Redesigning a nanobody against a Paenibacillus DUF1842 protein

The target was a DUF1842 domain-containing protein from Paenibacillus: MPFTTGLITNTRAFGTAASTVAVNTRNITSTPITVLMEVYVVPPATNTLTLIYVTGFTLAGHSSDTREFSVAGDIAWEVQLDQSGILSEVAFSVFGLDEFGNLVHGQNIKVEDWMPITAFSSPL

The starting binder was a nanobody, numbered here sequentially rather than by an antibody scheme: EVQLVESGGGLVQPGRSLTLSCAASGFTGSILRAGWYRQAPGKQRELVAAINIFRTEYADSVKGRFTISRDNAKNSIYLQMNSLRPEDTALYYCAALTDDGTEGYWGQGTQVTVSS

The two are predicted to dock like this:
């Protein structure tokens, strides 16, 4: 079952709030877990949810991974994540970072704030 | 350069079986999600079955009758269609999503016709 951050507003008075989105995953179990991750943006030109990255990787037991994705210039972003296993055996969070690497206020989604969805949003 | 080529369609009688195959070539990454879609005349294209690295997904109308599978060594995706019905008549398309950051790829389709 995938989880989503929901659609996160990325506009400011001038430019965009986050330039990158950092997605953290940590395997809290002793067995390998596979993660599938999809990153979406809404470009101002189309105003349409658009898949920009898809990746899959394996987390060894008790390991972690941090991945960064460019969202500069987009008016919103959303991260969707699925994992192997039957429960939340991967702790995950995401943060918006501005062009200087500072956290964007209000763009931190902790593991408990992600919402389950029935499927990834990209067509397939 | 990425190509998806479907095969295995044809004319069959109700209650019979067909296996569709989709050969994928010309990509630099891994296939992360793949699926079969179908479109009957005058209807919108609909998902039939999807597969990713964890699980499979089926339209309600084909559950228990169709099985999607993949062979990573051959970069191929299969649809086993059992207990075929006239309403399964459609053009069947293979689709795949790779980790090279591009949009999904579609084949040209293979026709399945189920009639007496």
């Amino acid at each position: 079952m995938p989880f989503t951050t929901g659609l996160i507003t990325n506009t400011r008075a001038f430019g965009t709030a986050a330039s990158t989105v950092a997605v953290n995953t940590r395997n809290i179990t002793s067995t390998p877990i596979t993660v599938l991750m999809e990153v979406y943006v809404v470009p101002p030109a189309t105003n349409t949810l658009t898949l920009i990255y898809v990746t899959g990787f394996t987390l060894a037991g008790h390991s972690s991974d941090t991945r960064e994705f460019s969202v500069a210039g987009d008016i919103a972003w959303e991260v969707q994540l699925d994992q192997s296993g039957i429960l939340s055996e991967v702790a995950f969070s995401v943060f918006g970072l501005d062009e200087f690497g500072n956290l964007v206020h209000g763009q931190n989604i902790k593991v408990e704030d992600w919402m389950p969805i029935t499927a990834f949003s990209s067509p397939l | 350069e990425v190509q998806l080529v479907e095969s295995g369609g044809g004319l069959v009688q109700p209650g019979r079986s067909l296996t569709l195959s989709c050969a994928a070539s010309g990509f630099t990454g891994s296939i992360l999600r793949a699926g079969w879609y179908r479109q009957a005349p005058g209807k919108q294209r609909e998902l039939v079955a999807a597969i990713n690295i964890f699980r499979t997904e089926y339209a309600d109308s084909v559950k228990g009758r169709f099985t999607i599978s993949r062979d990573n060594a051959k970069n191929s995706i299969y649809l086993q269609m059992n207990s075929l019905r006239p309403e399964d008549t459609a053009l069947y398309y293979c689709a795949a999503l790779t980790d090279d950051g591009t949009e999904g790829y579609w084949g040209q389709g293979t026709q399945v016709t189920v009639s007496s």

All structures and effects on binding below were computed, not measured, and are best read as informed guesses.

Carrying I53L, the binder in the first trial was predicted to bind far more strongly than the starting design. With Ile53 in CDR2, it had no reliable placement on the target, whereas Leu53 settled against target Thr34 and Gly56. Leucine branches farther from the backbone than isoleucine, which may have suited these strands better. This variant became the parent, the best design so far and the basis for further changes.

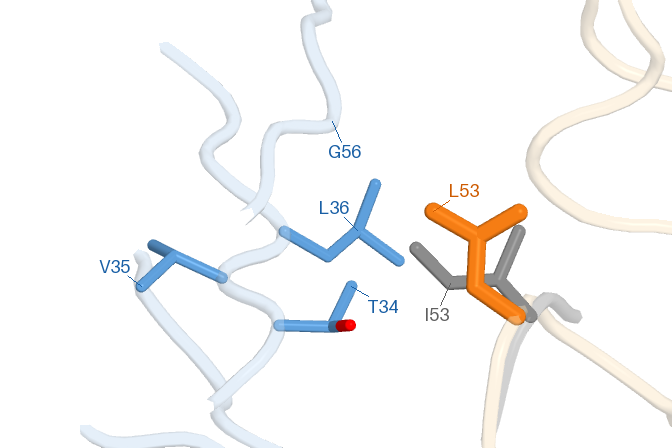
The I53L change, with the old side chain in gray, the new one in orange, and target Thr34, Val35, Leu36 and Gly56 in blue. These views use one predicted model apiece and draw its polar contacts as dashes; some don't hold up in repeat predictions, and the text doesn't count them.

The R33K/G104K variant was predicted to bind more avidly than the parent. In CDR1, Lys33 kept the salt bridge that Arg33 had made with target Glu38 and still touched Leu124, but traded packing against Leu36 and Phe120 for Glu38, Val54 and Pro123. In CDR3, where Gly104 had made no lasting contact, Lys104 hydrogen-bonded to the backbone of target Leu124. Binder Leu47 and Ala50 also gained contact with target Pro123. A better hold on the target's C-terminal tail may have outweighed a few losses elsewhere, and both changes were kept.

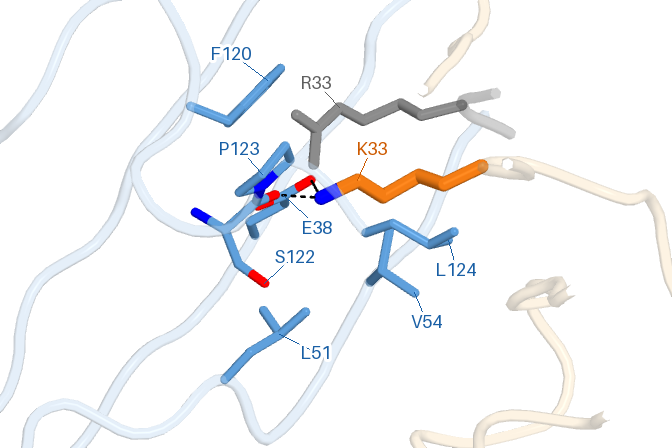
R33K beside target Glu38, Val54 and Ser122 to Leu124.

Binding was next evaluated for L97I/D100N, which was predicted to help. Binder Ile97 touched target Val54 and Leu124, just as leucine had. Asp100 had lacked a steady partner, but Asn100 formed a main-chain hydrogen bond with target Val54, and binder Asp99 gained a bond to target Thr55. CDR3 thus seemed to pair more closely with this strand, although neither change was tested alone. Both were carried forward.

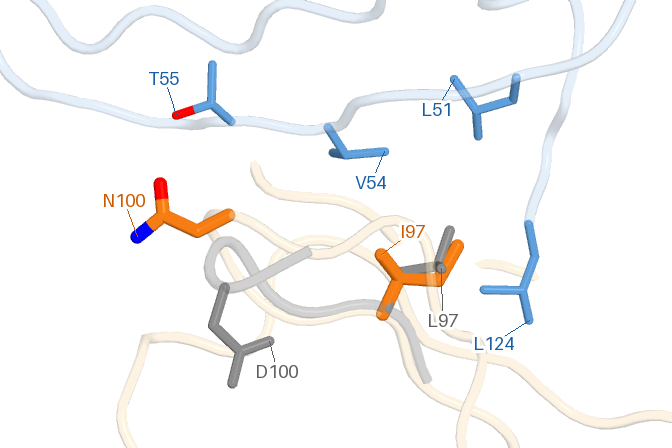
L97I/D100N with target Leu51, Val54, Thr55 and Leu124.

Following N52R, the binder was expected to bind far less tightly. Asn52 had rested against target Leu36, whereas the arginine variant could not be placed on the target with confidence. A long, charged side chain may have been hard to accommodate beside that leucine. The parent was retained.

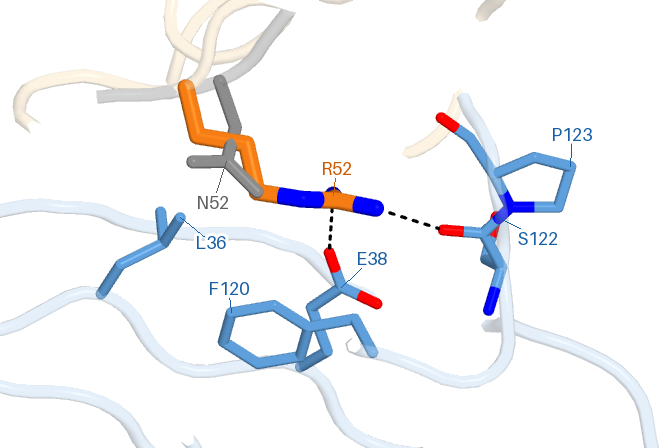
N52R near target Leu36, Glu38, Phe120 and Ser122.

T98Q/D99N/T102A in the binder was expected to raise affinity. Gln98, like threonine, only grazed target Val54, and Asn99 preserved the aspartate's hydrogen bonds to target Thr55 and the Gly56 backbone. Ala102 lay against target Leu51 and Ile52, whereas Thr102 had met Ile52 and Tyr53. Shedding a charge and a hydroxyl plausibly suited this largely nonpolar stretch, but the credit could not be divided. All three changes entered the parent.

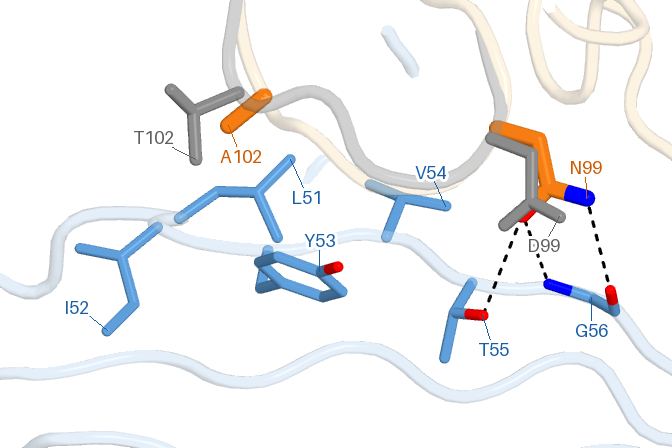
T102A and D99N along target Leu51 to Gly56.

Carrying R55W/G101R, the design was predicted to be a weaker binder than the parent and was set aside. Trp55 replaced the salt bridge to target Asp82 with packing against Pro2, Asp82, Ala119 and Phe120. Binder Arg101 kept the glycine's main-chain bond to target Val54. These contacts did not clearly explain the decline, though CDR3 may have needed glycine's conformational freedom.

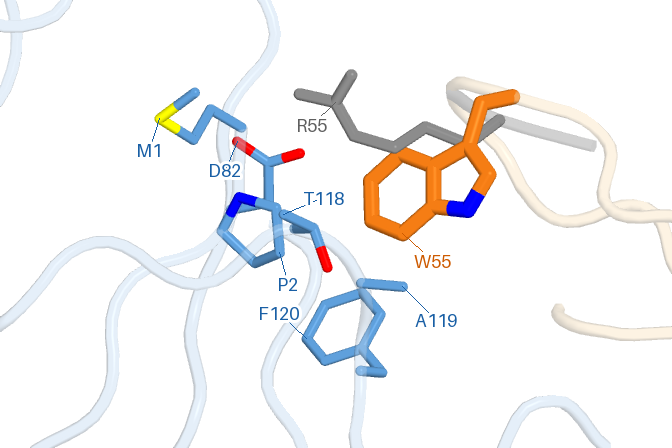
R55W among target Pro2, Asp82, Ala119 and Phe120.

The F54L/K104R variant was expected to bind less avidly than the parent. Leu54 reached the same target residues as Phe54, namely Thr34, Leu36, Asp82, Gln83 and Ser84. Binder Arg104 kept the bond to the target Leu124 backbone and added packing there. However, binder Leu32 lost target Leu36 and Gly56, and binder Ala50 lost Pro123, suggesting a looser fit nearby. Neither change was kept.

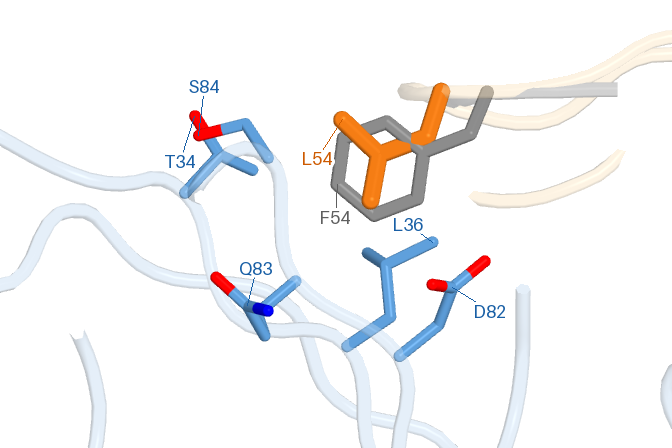
F54L with target Thr34, Leu36 and Asp82 to Ser84.

Binding was evaluated for L32V, which in the prediction neither helped nor hurt. Leu32 in CDR1 had spanned target Leu36, Val54, Thr55 and Gly56, while the shorter valine reached only Val54. Binder Asn99 lost its bond to target Thr55, and binder Phe54 gained contact with target Val35. The leucine's extra reach appeared dispensable, but with no gain the parent stood.

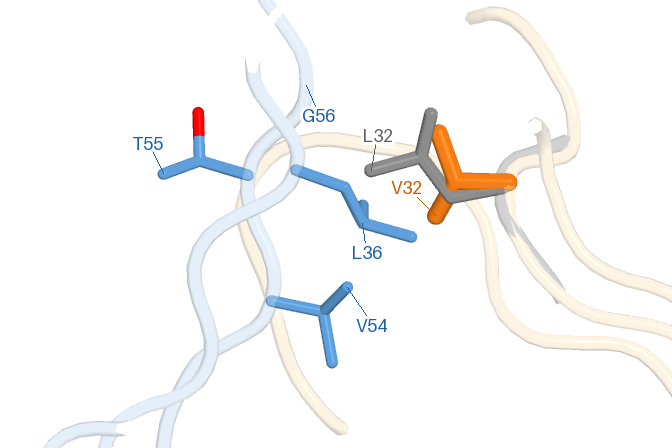
L32V facing target Leu36 and Val54 to Gly56.

Following L32V/N100W, the binder was predicted to hold the target less tightly, and the pair was dropped. Val32 again touched only target Val54. Trp100 kept the main-chain bond to that residue but exchanged a hydrogen bond to target Thr55 for packing against Thr55 and Arg67. Since L32V alone had been neutral, the bulky tryptophan was the likelier cause, by itself or together with the valine.

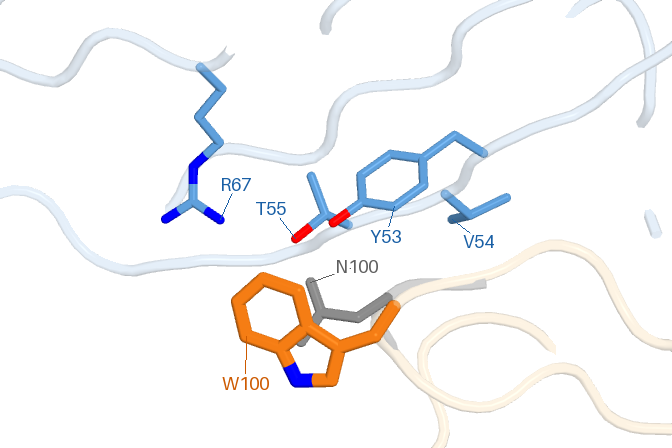
N100W beside target Tyr53, Val54, Thr55 and Arg67.

A50V/N52R in CDR2 was expected to lower affinity sharply and was not adopted. Val50 still touched target Pro123, and Arg52 kept contact with target Leu36 while adding Phe120 and a bond to the Ser122 backbone. Yet binder Tyr37 lost its hydrogen bond to target Leu124, and binder Leu32 and Lys33 lost packing against Gly56 and Glu38, respectively. Both trials with Arg52 had fared very poorly, suggesting that it disturbed the surrounding interface.

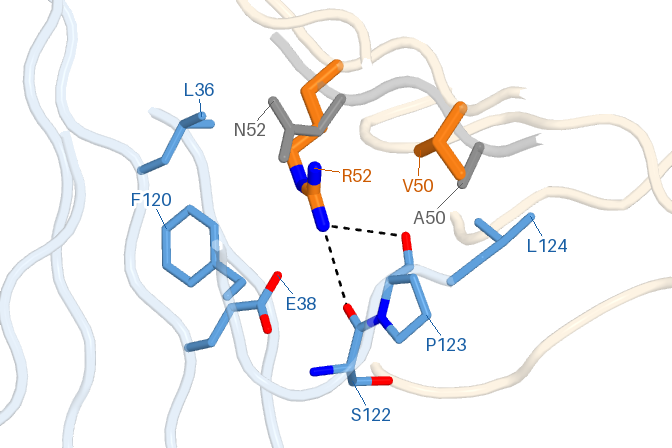
A50V/N52R with target Leu36, Glu38, Phe120 and Ser122 to Leu124.

Carrying F54L/N100D, the design was modelled as a weaker binder than the parent, which stayed in place. Leu54 retained the phenylalanine's partners. Asp100 kept the bonds to target Val54 and Thr55 and added one to Tyr53. The contacts offered no evident reason for the loss, which could have come from the missing ring, the restored charge or both.

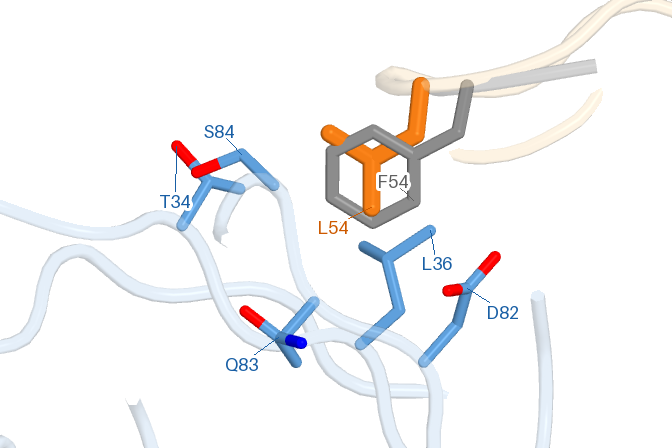
F54L against target Thr34, Leu36, Asp82, Gln83 and Ser84.

The R55L variant was predicted to bind about as well as the parent. Leu55 gave up the salt bridge to target Asp82 and instead lay against Pro2 and Ala119. Either the ion pair contributed little or nonpolar contact made up for it. The parent kept Arg55.

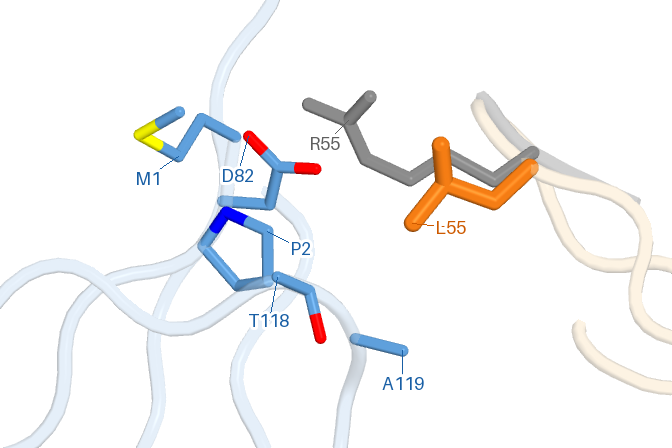
R55L near target Pro2, Asp82 and Ala119.

Binding was evaluated for L32Y/A95S, which was predicted to hurt. Compared with leucine, Tyr32 lost target Gly56 but reached Glu38 and hydrogen-bonded to it. Meanwhile binder Lys33 stopped packing against target Glu38 and Val54, and binder Ala50 lost Pro123. Ser95 lacked even the alanine's faint contact with target Leu124. The tyrosine may have crowded its lysine neighbor, although the serine could also have contributed. Both changes were discarded.

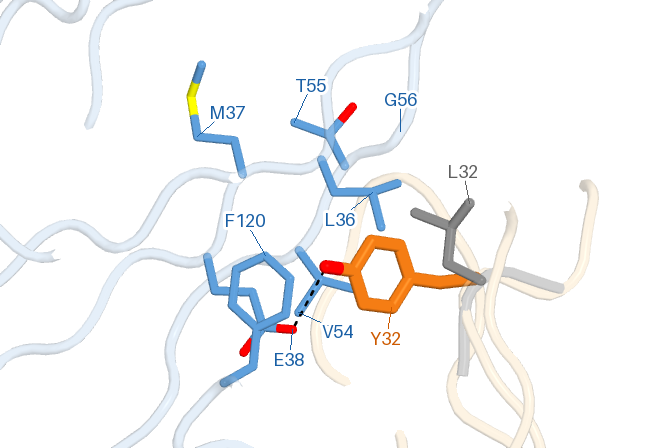
L32Y among target Leu36, Glu38 and Val54 to Gly56.

Following F54I/N99Q/G101L, the binder was expected to bind less tightly. Ile54 lost the phenylalanine's contact with target Leu36, and binder Leu53 shifted from Leu36 to Thr34 and Gly56. Gln99 preserved the asparagine's hydrogen bonds, but Leu101 only brushed target Val54, losing the main-chain bond made by glycine. The disturbance in either loop could have been responsible, and the parent was unchanged.

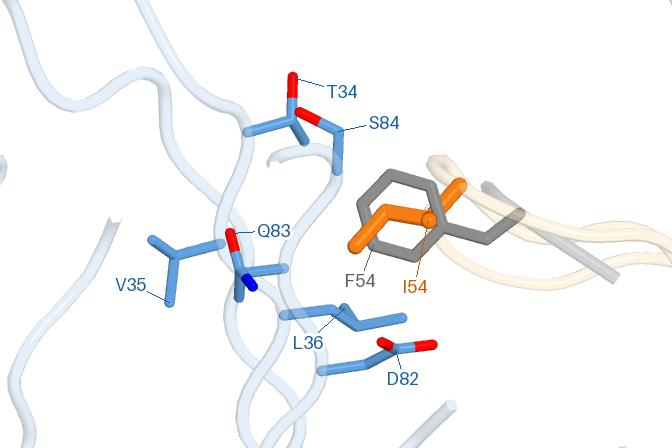
F54I with target Thr34 to Leu36 and Asp82 to Ser84.

F54L alone was expected to lower affinity and was also rejected. Leu54 touched the same target residues as Phe54, but binder Leu32 lost target Leu36 and Gly56, and binder Lys33 lost target Val54. This trial isolated a change sufficient to account for the two earlier setbacks that included it. The broad aromatic ring presumably filled the site better and helped to seat CDR1.

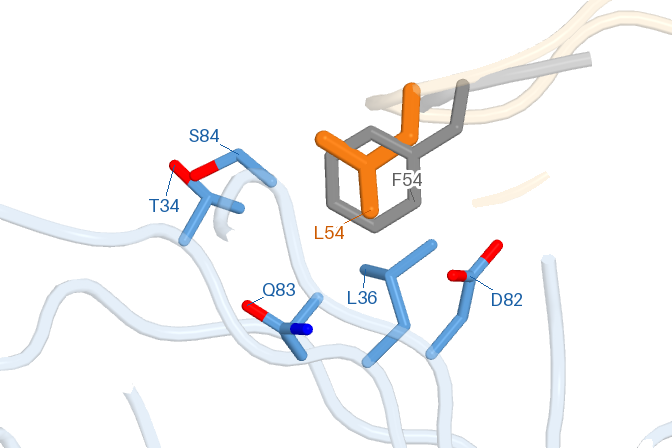
F54L beside target Thr34, Leu36 and Asp82 to Ser84.

Carrying R55Y/N100M, the binder was predicted to be no different in strength from the parent, which was retained. Tyr55 exchanged the salt bridge for packing against target Pro2, Ala119 and Phe120 and a bond to the Phe120 backbone. Binder Met100 lost the bond to target Thr55 but kept the main-chain bond to Val54. Unless the two changes offset each other, the asparagine side chain was not essential.

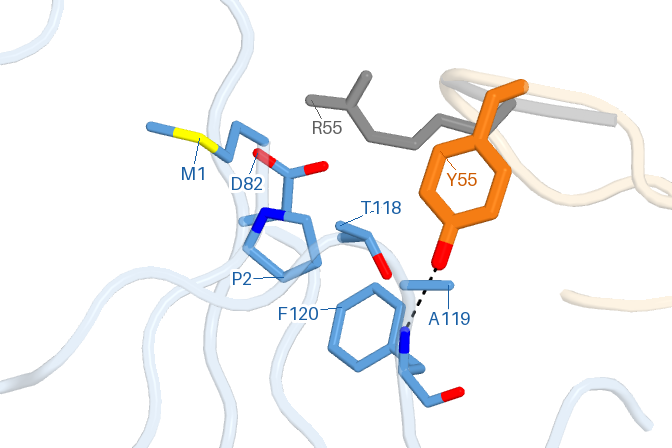
R55Y among target Pro2, Asp82, Ala119 and Phe120.

The E57Y variant was expected to bind about as avidly as the parent and was not taken forward. Glu57 in CDR2 had only skimmed target Ala119, Phe120 and Pro123, while Tyr57 rested against Pro123. Aromatic rings often pack well against proline, but this contact seemed too peripheral to matter.

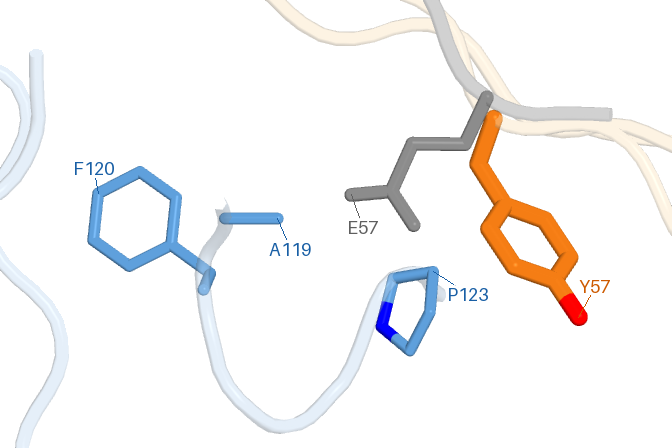
E57Y near target Ala119, Phe120 and Pro123.

The best design overall carried R33K/I53L/L97I/T98Q/D99N/D100N/T102A/G104K. Its interface was modelled with confidence, and it was predicted to bind far better than the starting nanobody.

Its sequence was: EVQLVESGGGLVQPGRSLTLSCAASGFTGSILKAGWYRQAPGKQRELVAAINLFRTEYADSVKGRFTISRDNAKNSIYLQMNSLRPEDTALYYCAAIQNNGAEKYWGQGTQVTVSS

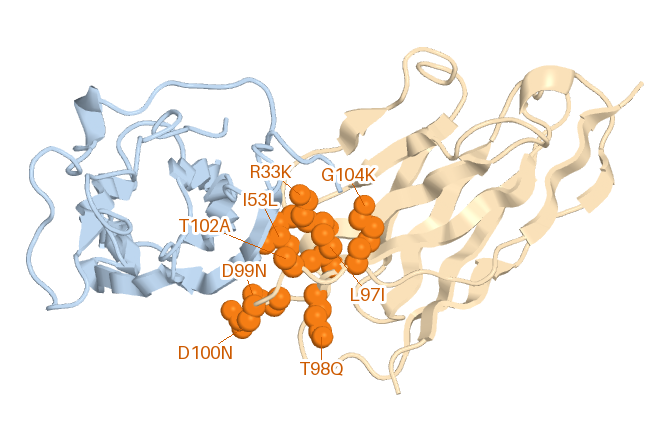
The final complex, with the target in pale blue, the binder in pale orange and the changed side chains as orange spheres.

Taken together, the predictions favored a binder that engaged three parts of the target. At the surface around target Thr34 and Leu36, they favored a compact Asn52, leucine rather than isoleucine at 53 and an aromatic Phe54, with leucine or valine at binder position 32. Along target Leu51 to Gly56, they favored main-chain hydrogen bonds from binder residues 100 and 101, in a loop with nonpolar Ile97, neutral Asn99 and Asn100, and small Gly101 and Ala102. At the target's tail, binder Tyr37, Leu47, Ala50 and Lys104 held Pro123 and Leu124, while a positive Lys33 linked the tail to target Glu38. Many of these preferences rested on changes made in groups.

Binder positions 55 and 57 tolerated substitution without predicted benefit. The predictions argued most strongly against arginine at 52, and plainly against replacing Phe54 with leucine. With less certainty, because other changes accompanied them, they also disfavored isoleucine at 54, tyrosine at 32, tryptophan at 100 and large side chains in place of Gly101.